# An antibody Fv against a DUF3052 domain

A glutamate in a surface loop is the most distinctive residue of this site, with several heavy-chain residues gathered around it. The target is a DUF3052 domain-containing protein from an unclassified Stygiobacter, possibly just one domain of it. All structures and binding effects here are computed rather than measured, and may be mistaken.

Target: MQAYWNTPLPQKLGLKENSIVGLIDPPRKLKEILGELPQGVKLVKNPKKQCELFLLFTLFMGGLESNFDEMNKLLSEKGSVWILWPKKTSGIESDLNQNEVRNYGLARGFVDYKVCSFDETWSGLKFCRRKK

Starting Fv: VH: EVQLQESGPSLVKPSQTLSLTCSVTGDSNRKLSWSWIRKFPGNKLEYMGYIDYEGKAKYHPSLKSRISITRDTSKNQHYLQLSSVTTEDTATYYCANLRLYYWGEGTLVTVSA VL: DIVLTQSPATLSVTPGDSVSLSCRASQSVSIFVHWYQQKSHESPRLLIKYSDQLESGIPSRFSGSGSGTDFTLSINSVETEDFGMYFCQQAYSLLFTFGGGTKLEIK

Predicted structure:
Amino acid sequence: MQAYWNTPLPQKLGLKENSIVGLIDPPRKLKEILGELPQGVKLVKNPKKQCELFLLFTLFMGGLESNFDEMNKLLSEKGSVWILWPKKTSGIESDLNQNEVRNYGLARGFVDYKVCSFDETWSGLKFCRRKK
Amino acid sequence: EVQLQESGPSLVKPSQTLSLTCSVTGDSNRKLSWSWIRKFPGNKLEYMGYIDYEGKAKYHPSLKSRISITRDTSKNQHYLQLSSVTTEDTATYYCANLRLYYWGEGTLVTVSA
Amino acid sequence: DIVLTQSPATLSVTPGDSVSLSCRASQSVSIFVHWYQQKSHESPRLLIKYSDQLESGIPSRFSGSGSGTDFTLSINSVETEDFGMYFCQQAYSLLFTFGGGTKLEIK
Repeated sequence: MQAYWNTPLPQKLGLKENSIVGLIDPPRKLKEILGELPQGVKLVKNPKKQCELFLLFTLFMGGLESNFDEMNKLLSEKGSVWILWPKKTSGIESDLNQNEVRNYGLARGFVDYKVCSFDETWSGLKFCRRKK
Repeated sequence: EVQLQESGPSLVKPSQTLSLTCSVTGDSNRKLSWSWIRKFPGNKLEYMGYIDYEGKAKYHPSLKSRISITRDTSKNQHYLQLSSVTTEDTATYYCANLRLYYWGEGTLVTVSA
Repeated sequence: DIVLTQSPATLSVTPGDSVSLSCRASQSVSIFVHWYQQKSHESPRLLIKYSDQLESGIPSRFSGSGSGTDFTLSINSVETEDFGMYFCQQAYSLLFTFGGGTKLEIK
């Protein structure tokens, strides 16, 4: 009954059972924001191995590019990345918005296909690699 | 509108800990990050590190064994501690926000016996 | 660690000359270089952000160019108030770094 009101955030993000999710610059309260995870999901800060999904938190365009470069070295061929930036209403210092993030992803040969309000603080766009 | 003021001793003896305070006025509701930078007598600038909006600090690798950046959000203050100083740490020290380009006036710290 | 190398270290010119200051990064920093001027006893003043974007209130004789590893600050017809130190800064990494500086002085 209760699950019918809102899709849990892990499901909106596409977190699958037993998956490894790479984290780049996550907020301290990430686990509280995500809530209950699907069985076997592992959240890995600064992963050393290939991942199918990344959550990439960023505040600034320069940091976005350097973090994207780090993520891209470890993203699987069919993997996806959520790029997450703070909402203007959060009061967090940032030079990013949805248009800036979208245009950046497109310029890197990725395409966005999902948008999400992550919580009261963060907005996100989900990207995958452009197919030839 | 945002003002930054460094304060602390102007003279520190070798091997002691340099401690500076940055006081911020005119910014009561934003979640900003704050940096410490120093300028050596030869006019070279060194980015020392920052404390982010969550209170996490990151430091330049050359300093990470000796540096601590902390804050007290209730006082709108941020702090620099640099341990085991030598005469090579003589510099003008600035606190700043390098995303909005706010700089303090700087405070000269001389390390001398 | 991203190293920025500025050259020349000192540039002696007569007012009216046009000059270029170089900043070279040890790795690609894309467009994320800023340029500052610092005069004696003053805090640094932002001139150019993101390689080529002139800051509001800075005279149009200042311009910037470059991407990747090589960046240039140009001053067209140097004026007497332009003498001082010039620094590049990378903002690609969250831990910023500064170049060693170029001193622009009167010949």

Binder residues are marked HC (heavy chain) or LC (light chain), and unmarked residues belong to the target. Numbering runs sequentially along each chain.

The glutamate, E93, starts out hydrogen bonded to HC K31, S33 and N97. HC CDR2 meets L59, I92 and the loop from D25 to R28, while the LC lies against the helix bearing M61, G62 and E65. Each mutant is built on the working design, the best so far, and compared with it.

## The heavy-chain loops

The first mutant combines HC L to H at position 32, Y to D at position 53 and E to I at position 54, and is predicted to be very harmful. No reliable pose emerges. In the working design, HC L32 rests on E93, HC Y53 covers L59 and I92, and HC E54 hydrogen bonds to R28. Aspartate is a poor cover for hydrophobic residues and isoleucine has no polar side chain, so either could contribute.

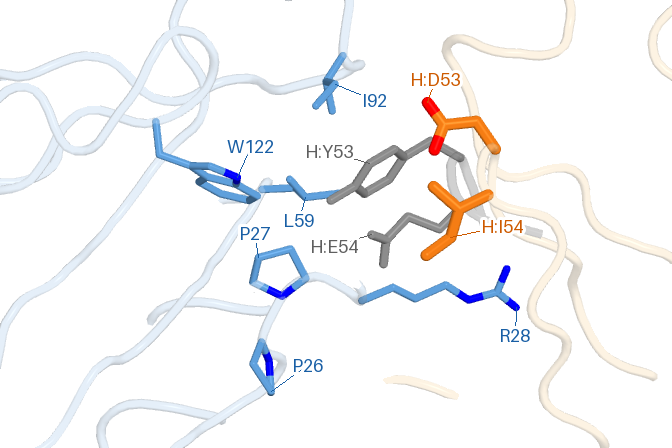
HC Y to D at position 53 and E to I at position 54, overlaid on the earlier pose near R28, L59 and I92, with old side chains gray, new ones orange and target residues blue. These views use one predicted model apiece and draw its polar contacts as dashes; only those that persist from model to model count as bonds in the text.

HC N to V at position 97, HC R to N at position 99 and LC S to T at position 30 are together predicted to be deleterious. Valine cannot make the hydrogen bond that HC N97 gives E93, and the shorter HC N99 only grazes F60 and E93. LC position 30 also loses its bond to E65, leaving several possible causes.

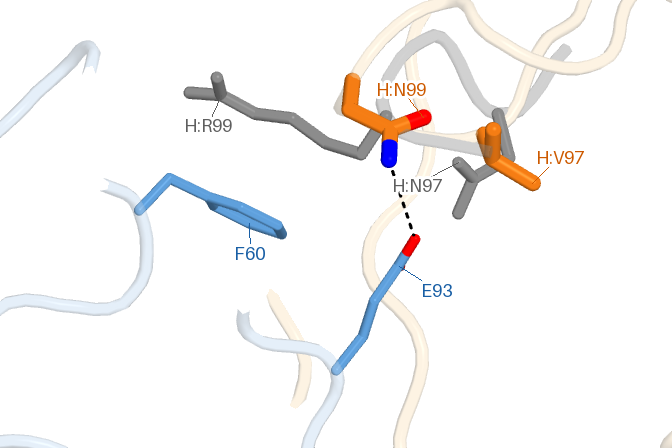
HC N to V at position 97 and R to N at position 99, with F60 and E93.

## The CDR3 loops near F60

LC L to Y at position 94 is predicted to be neutral. The leucine only brushes D25 and G63, whereas the tyrosine lies against G63 and hydrogen bonds to the L59 backbone. These added contacts bring no evident gain, and the leucine stays.

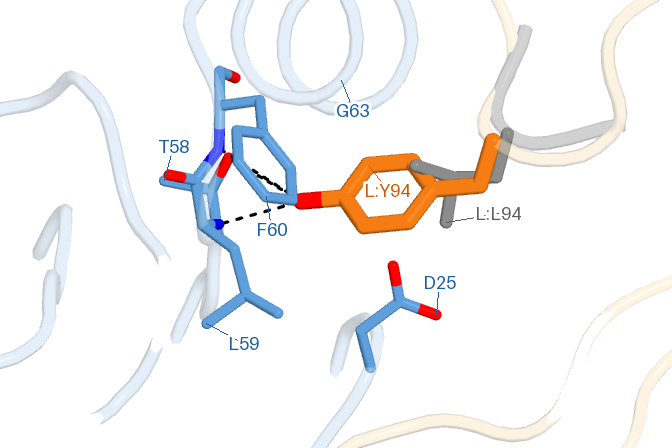
LC L to Y at position 94, with D25, L59, F60 and G63.

HC L to Y at position 98 is predicted to be beneficial. The leucine has no lasting contact, but the tyrosine packs against F60 and its backbone hydrogen bonds to E93. An exposed phenylalanine plausibly suits an aromatic partner. The pose also shifts: HC S33 reaches F60 and HC K56 bonds to D25 and P26, while HC R99 leaves F60 and LC S30 releases E65. This mutant becomes the working design.

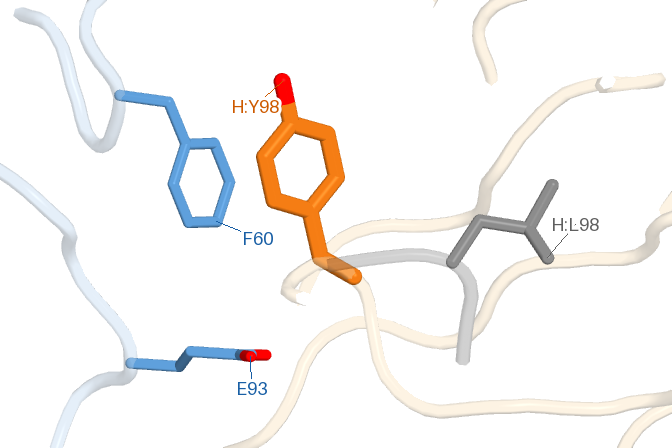
HC L to Y at position 98, with F60 and E93.

## Around L59, I92 and E93

Combining HC S to E at position 33, HC Y to R at position 53 and LC I to L at position 31 is predicted to be severely damaging. The complex has no dependable pose. HC S33 sits against F60 and E93, where another glutamate could bring crowding and repulsion. Arginine puts a charge where HC Y53 covers L59 and I92. LC I31 only skims E100, making it a less likely cause.

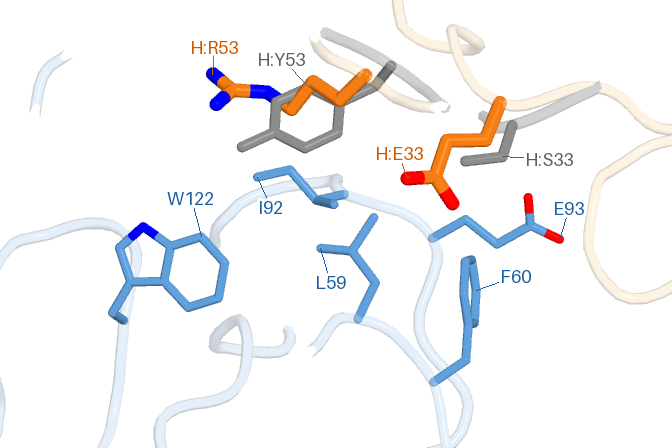
HC S to E at position 33 and Y to R at position 53, overlaid on the earlier pose near L59, F60, I92 and E93.

A mutant with HC Y to S at position 50, HC N to L at position 97 and LC S to L at position 93 is predicted to be highly deleterious. HC position 50 gives up a faint contact with F60, and position 97 loses E93 altogether. The backbone bonds from HC S33 and R99 to E93 go too. LC L93 gains packing on S66, which apparently cannot offset the disrupted glutamate site.

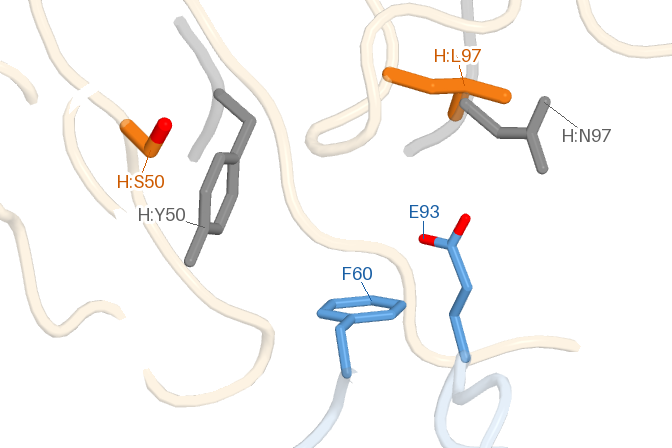
HC N to L at position 97 and Y to S at position 50, with F60 and E93.

Three HC mutations, K to R at position 31, Y to M at position 50 and D to A at position 52, are jointly predicted to be very harmful. HC R31 touches G91 and I92 but lacks the lysine's backbone-to-backbone bonds with G91 and E93. Positions 50 and 52 lose light contacts with F60 and L59, and HC E54 loses its bond to the R28 backbone. The loops may be seated differently, though no single mutation can be blamed.

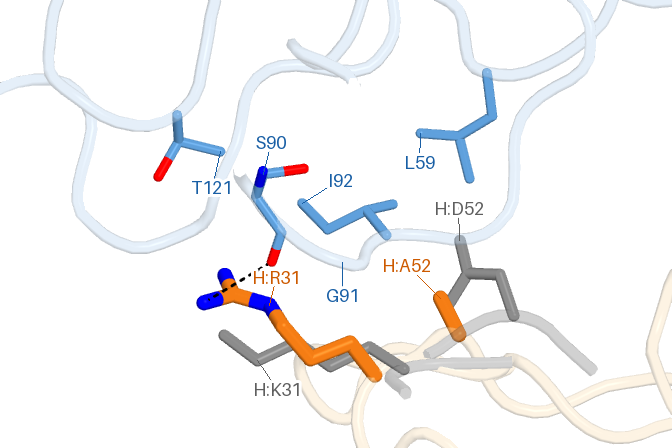
HC K to R at position 31 and D to A at position 52, with L59, G91 and I92.

## The light-chain face and its heavy-chain neighbors

In the LC, I to N at position 31, V to L at position 33 and A to G at position 91 are predicted to be advantageous as a set. Their own contacts hardly change and do not explain the gain. Nearby, LC F32 now packs against D95 and LC S93 hydrogen bonds to E65, although HC K56 loses its salt bridge to D25. The effect may be indirect, through loop shape. All three enter the working design.

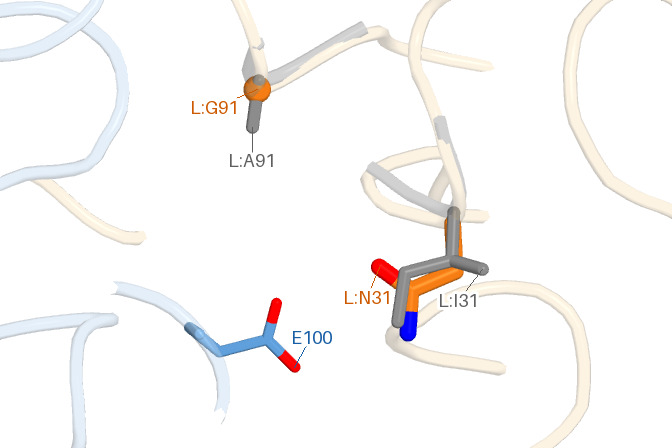
LC A to G at position 91 and I to N at position 31, with E100.

HC S to K at position 33, HC N to R at position 97 and LC Y to M at position 92 are predicted to be strongly damaging in combination. No trustworthy pose is found. Positive charges might seem to suit E93, but these long side chains probably overfill the space occupied by serine and asparagine. The mutant also removes the LC Y92 ring from M61, E65 and Y104.

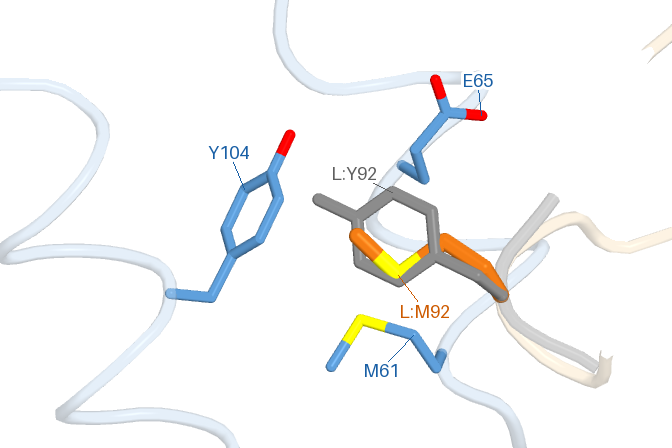
LC Y to M at position 92, overlaid on the earlier pose near M61, E65 and Y104.

## The G91 to D95 loop

The HC mutations N to T at position 29, Y to S at position 50 and N to Y at position 97 are predicted to be highly deleterious together. Threonine drops the bond from HC N29 to the G91 backbone, and position 50 again lets go of F60. HC Y97 scarcely reaches E93, and HC R99 loses its packing on E93 and its bond to S94. A bulky ring seems a poor substitute for the compact amide.

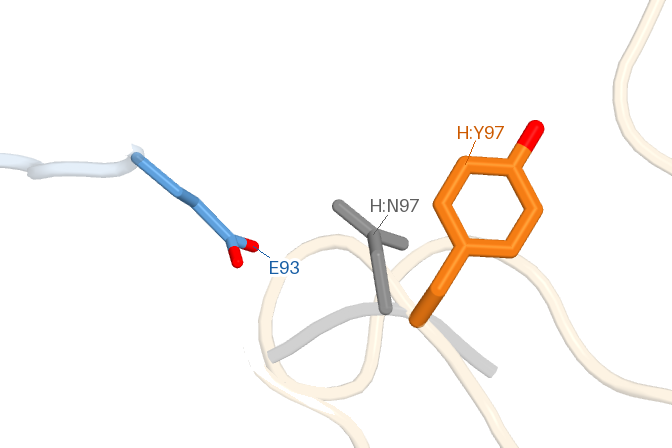
HC N to Y at position 97, with E93.

On its own, HC N to Y at position 29 is predicted to be harmless. The contacts with G91 disappear, as does the bond from LC S93 to E65, so both appear dispensable. That points to positions 50 and 97 as likelier causes in the previous mutant. The working design keeps its asparagine.

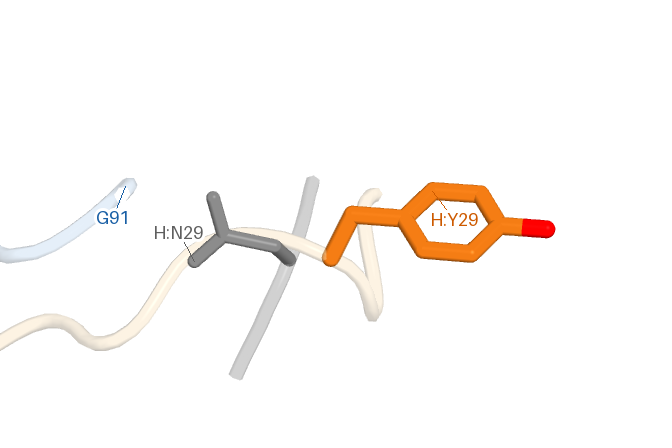
HC N to Y at position 29, with G91.

HC R to N at position 99, with LC S to A at position 51 and F to L at position 96, is predicted to be helpful. The arginine spreads across E93, S94 and D95. Asparagine keeps the backbone bond to E93 and adds one from its side chain. Neither LC position has a lasting target contact, though indirect effects are possible. The same HC mutation appeared in an unfavorable mutant that lacked HC N97 and Y98, so its value may depend on those neighbors. All three mutations are carried forward.

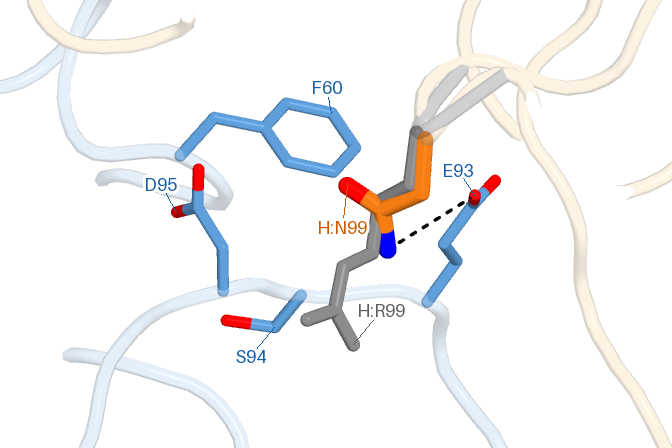
HC R to N at position 99, with F60, E93, S94 and D95.

## HC CDR3 and the light-chain loops

Restoring three starting residues, through HC Y to L at position 98, HC N to R at position 99 and LC G to A at position 91, is predicted to be very harmful. HC L98 loses F60 and E93, and HC R99 packs on both without the asparagine's hydrogen bonds. LC A91 has no lasting contact, and LC F32 leaves E100. This supports the three replaced residues as a group.

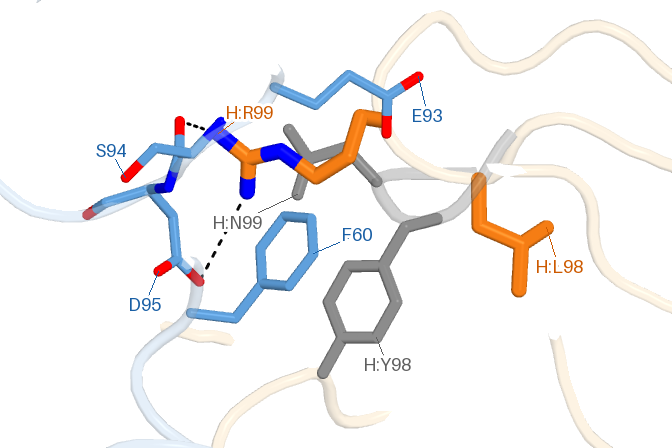
HC N to R at position 99 and Y to L at position 98, with F60 and E93.

HC S to A at position 33, HC N to G at position 99 and LC Y to F at position 92 are predicted to be tolerated, with little net change. HC A33 keeps the serine's contacts, and HC G99 retains only the backbone bond to E93. HC Y98 loses its own bond to E93, while LC F92 extends from M61 to E65 and Y104. Gains and losses may cancel, and the working design is unchanged.

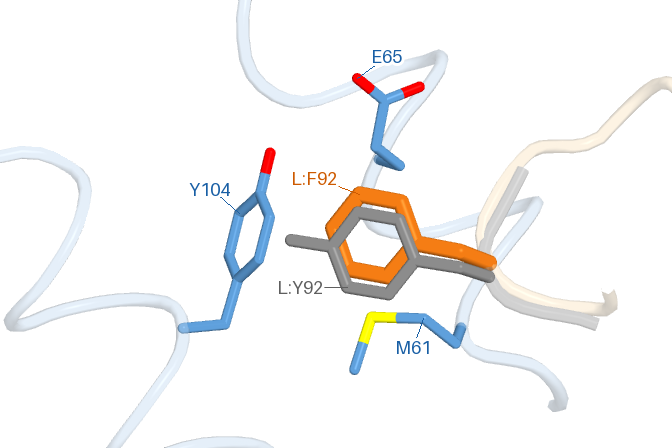
LC Y to F at position 92, with M61, E65 and Y104.

A mutant carrying HC N to I at position 97, HC N to F at position 99 and LC Y to I at position 50 is predicted to be severely damaging. HC F99 packs broadly over F60, E93, S94 and D95, but positions 97, 98 and 99 all lose their hydrogen bonds to E93. LC position 50 also loses a faint contact with D95. Surrounding a carboxylate with nonpolar groups is the likely cost.

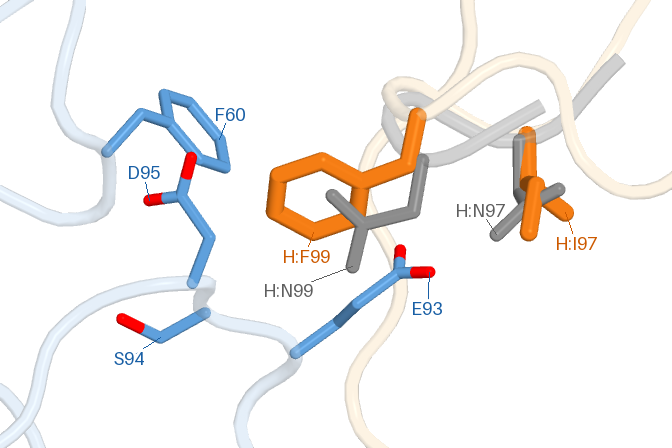
HC N to F at position 99 and N to I at position 97, with F60, E93, S94 and D95.

## What the target asks of a binder

The best design is predicted to bind far better than the starting Fv. It carries HC Y98 and N99, along with LC N31, L33, A51, G91 and L96.

Final Fv: VH: EVQLQESGPSLVKPSQTLSLTCSVTGDSNRKLSWSWIRKFPGNKLEYMGYIDYEGKAKYHPSLKSRISITRDTSKNQHYLQLSSVTTEDTATYYCANYNLYYWGEGTLVTVSA VL: DIVLTQSPATLSVTPGDSVSLSCRASQSVSNFLHWYQQKSHESPRLLIKYADQLESGIPSRFSGSGSGTDFTLSINSVETEDFGMYFCQQGYSLLLTFGGGTKLEIK

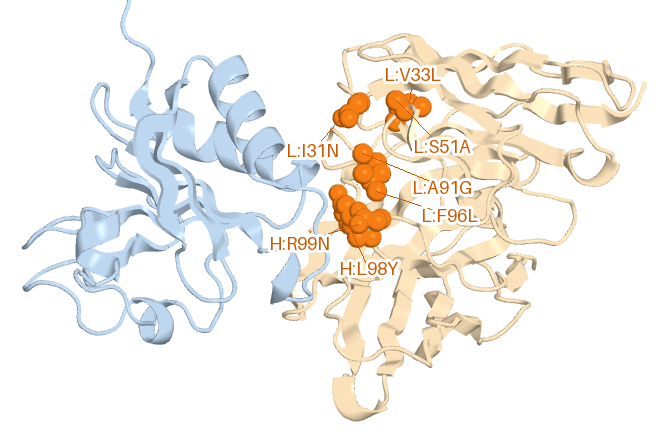
The final complex, with the target pale blue, the binder pale orange and side chains that differ from the start as orange spheres.

The predictions favor a close-fitting set of hydrogen bonds around E93, from the backbone of HC positions 31, 33, 98 and 99 and from compact amides at 97 and 99. Every mutant that replaces HC N97 fares worse, although each has other mutations too. Position 99 is more flexible, accepting glycine in one combination, and position 33 appears to need a small residue such as serine or alanine.

Aromatic rings are favored beside the hydrophobic patches: HC Y98 on F60, the only gain traced to a single mutation, HC Y53 on L59 and I92, and LC F32 and a ring at LC position 92 on M61. At the edge, HC E54 bonds to R28 and HC K58 pairs with D25. HC Y50 seems worth keeping despite its slight contact, while HC position 29 and LC position 94 both tolerate tyrosine.

The predictions argue against long charged residues at HC position 33, a charge at HC position 53, and bulky or nonpolar replacements that strip E93 of its hydrogen bonds.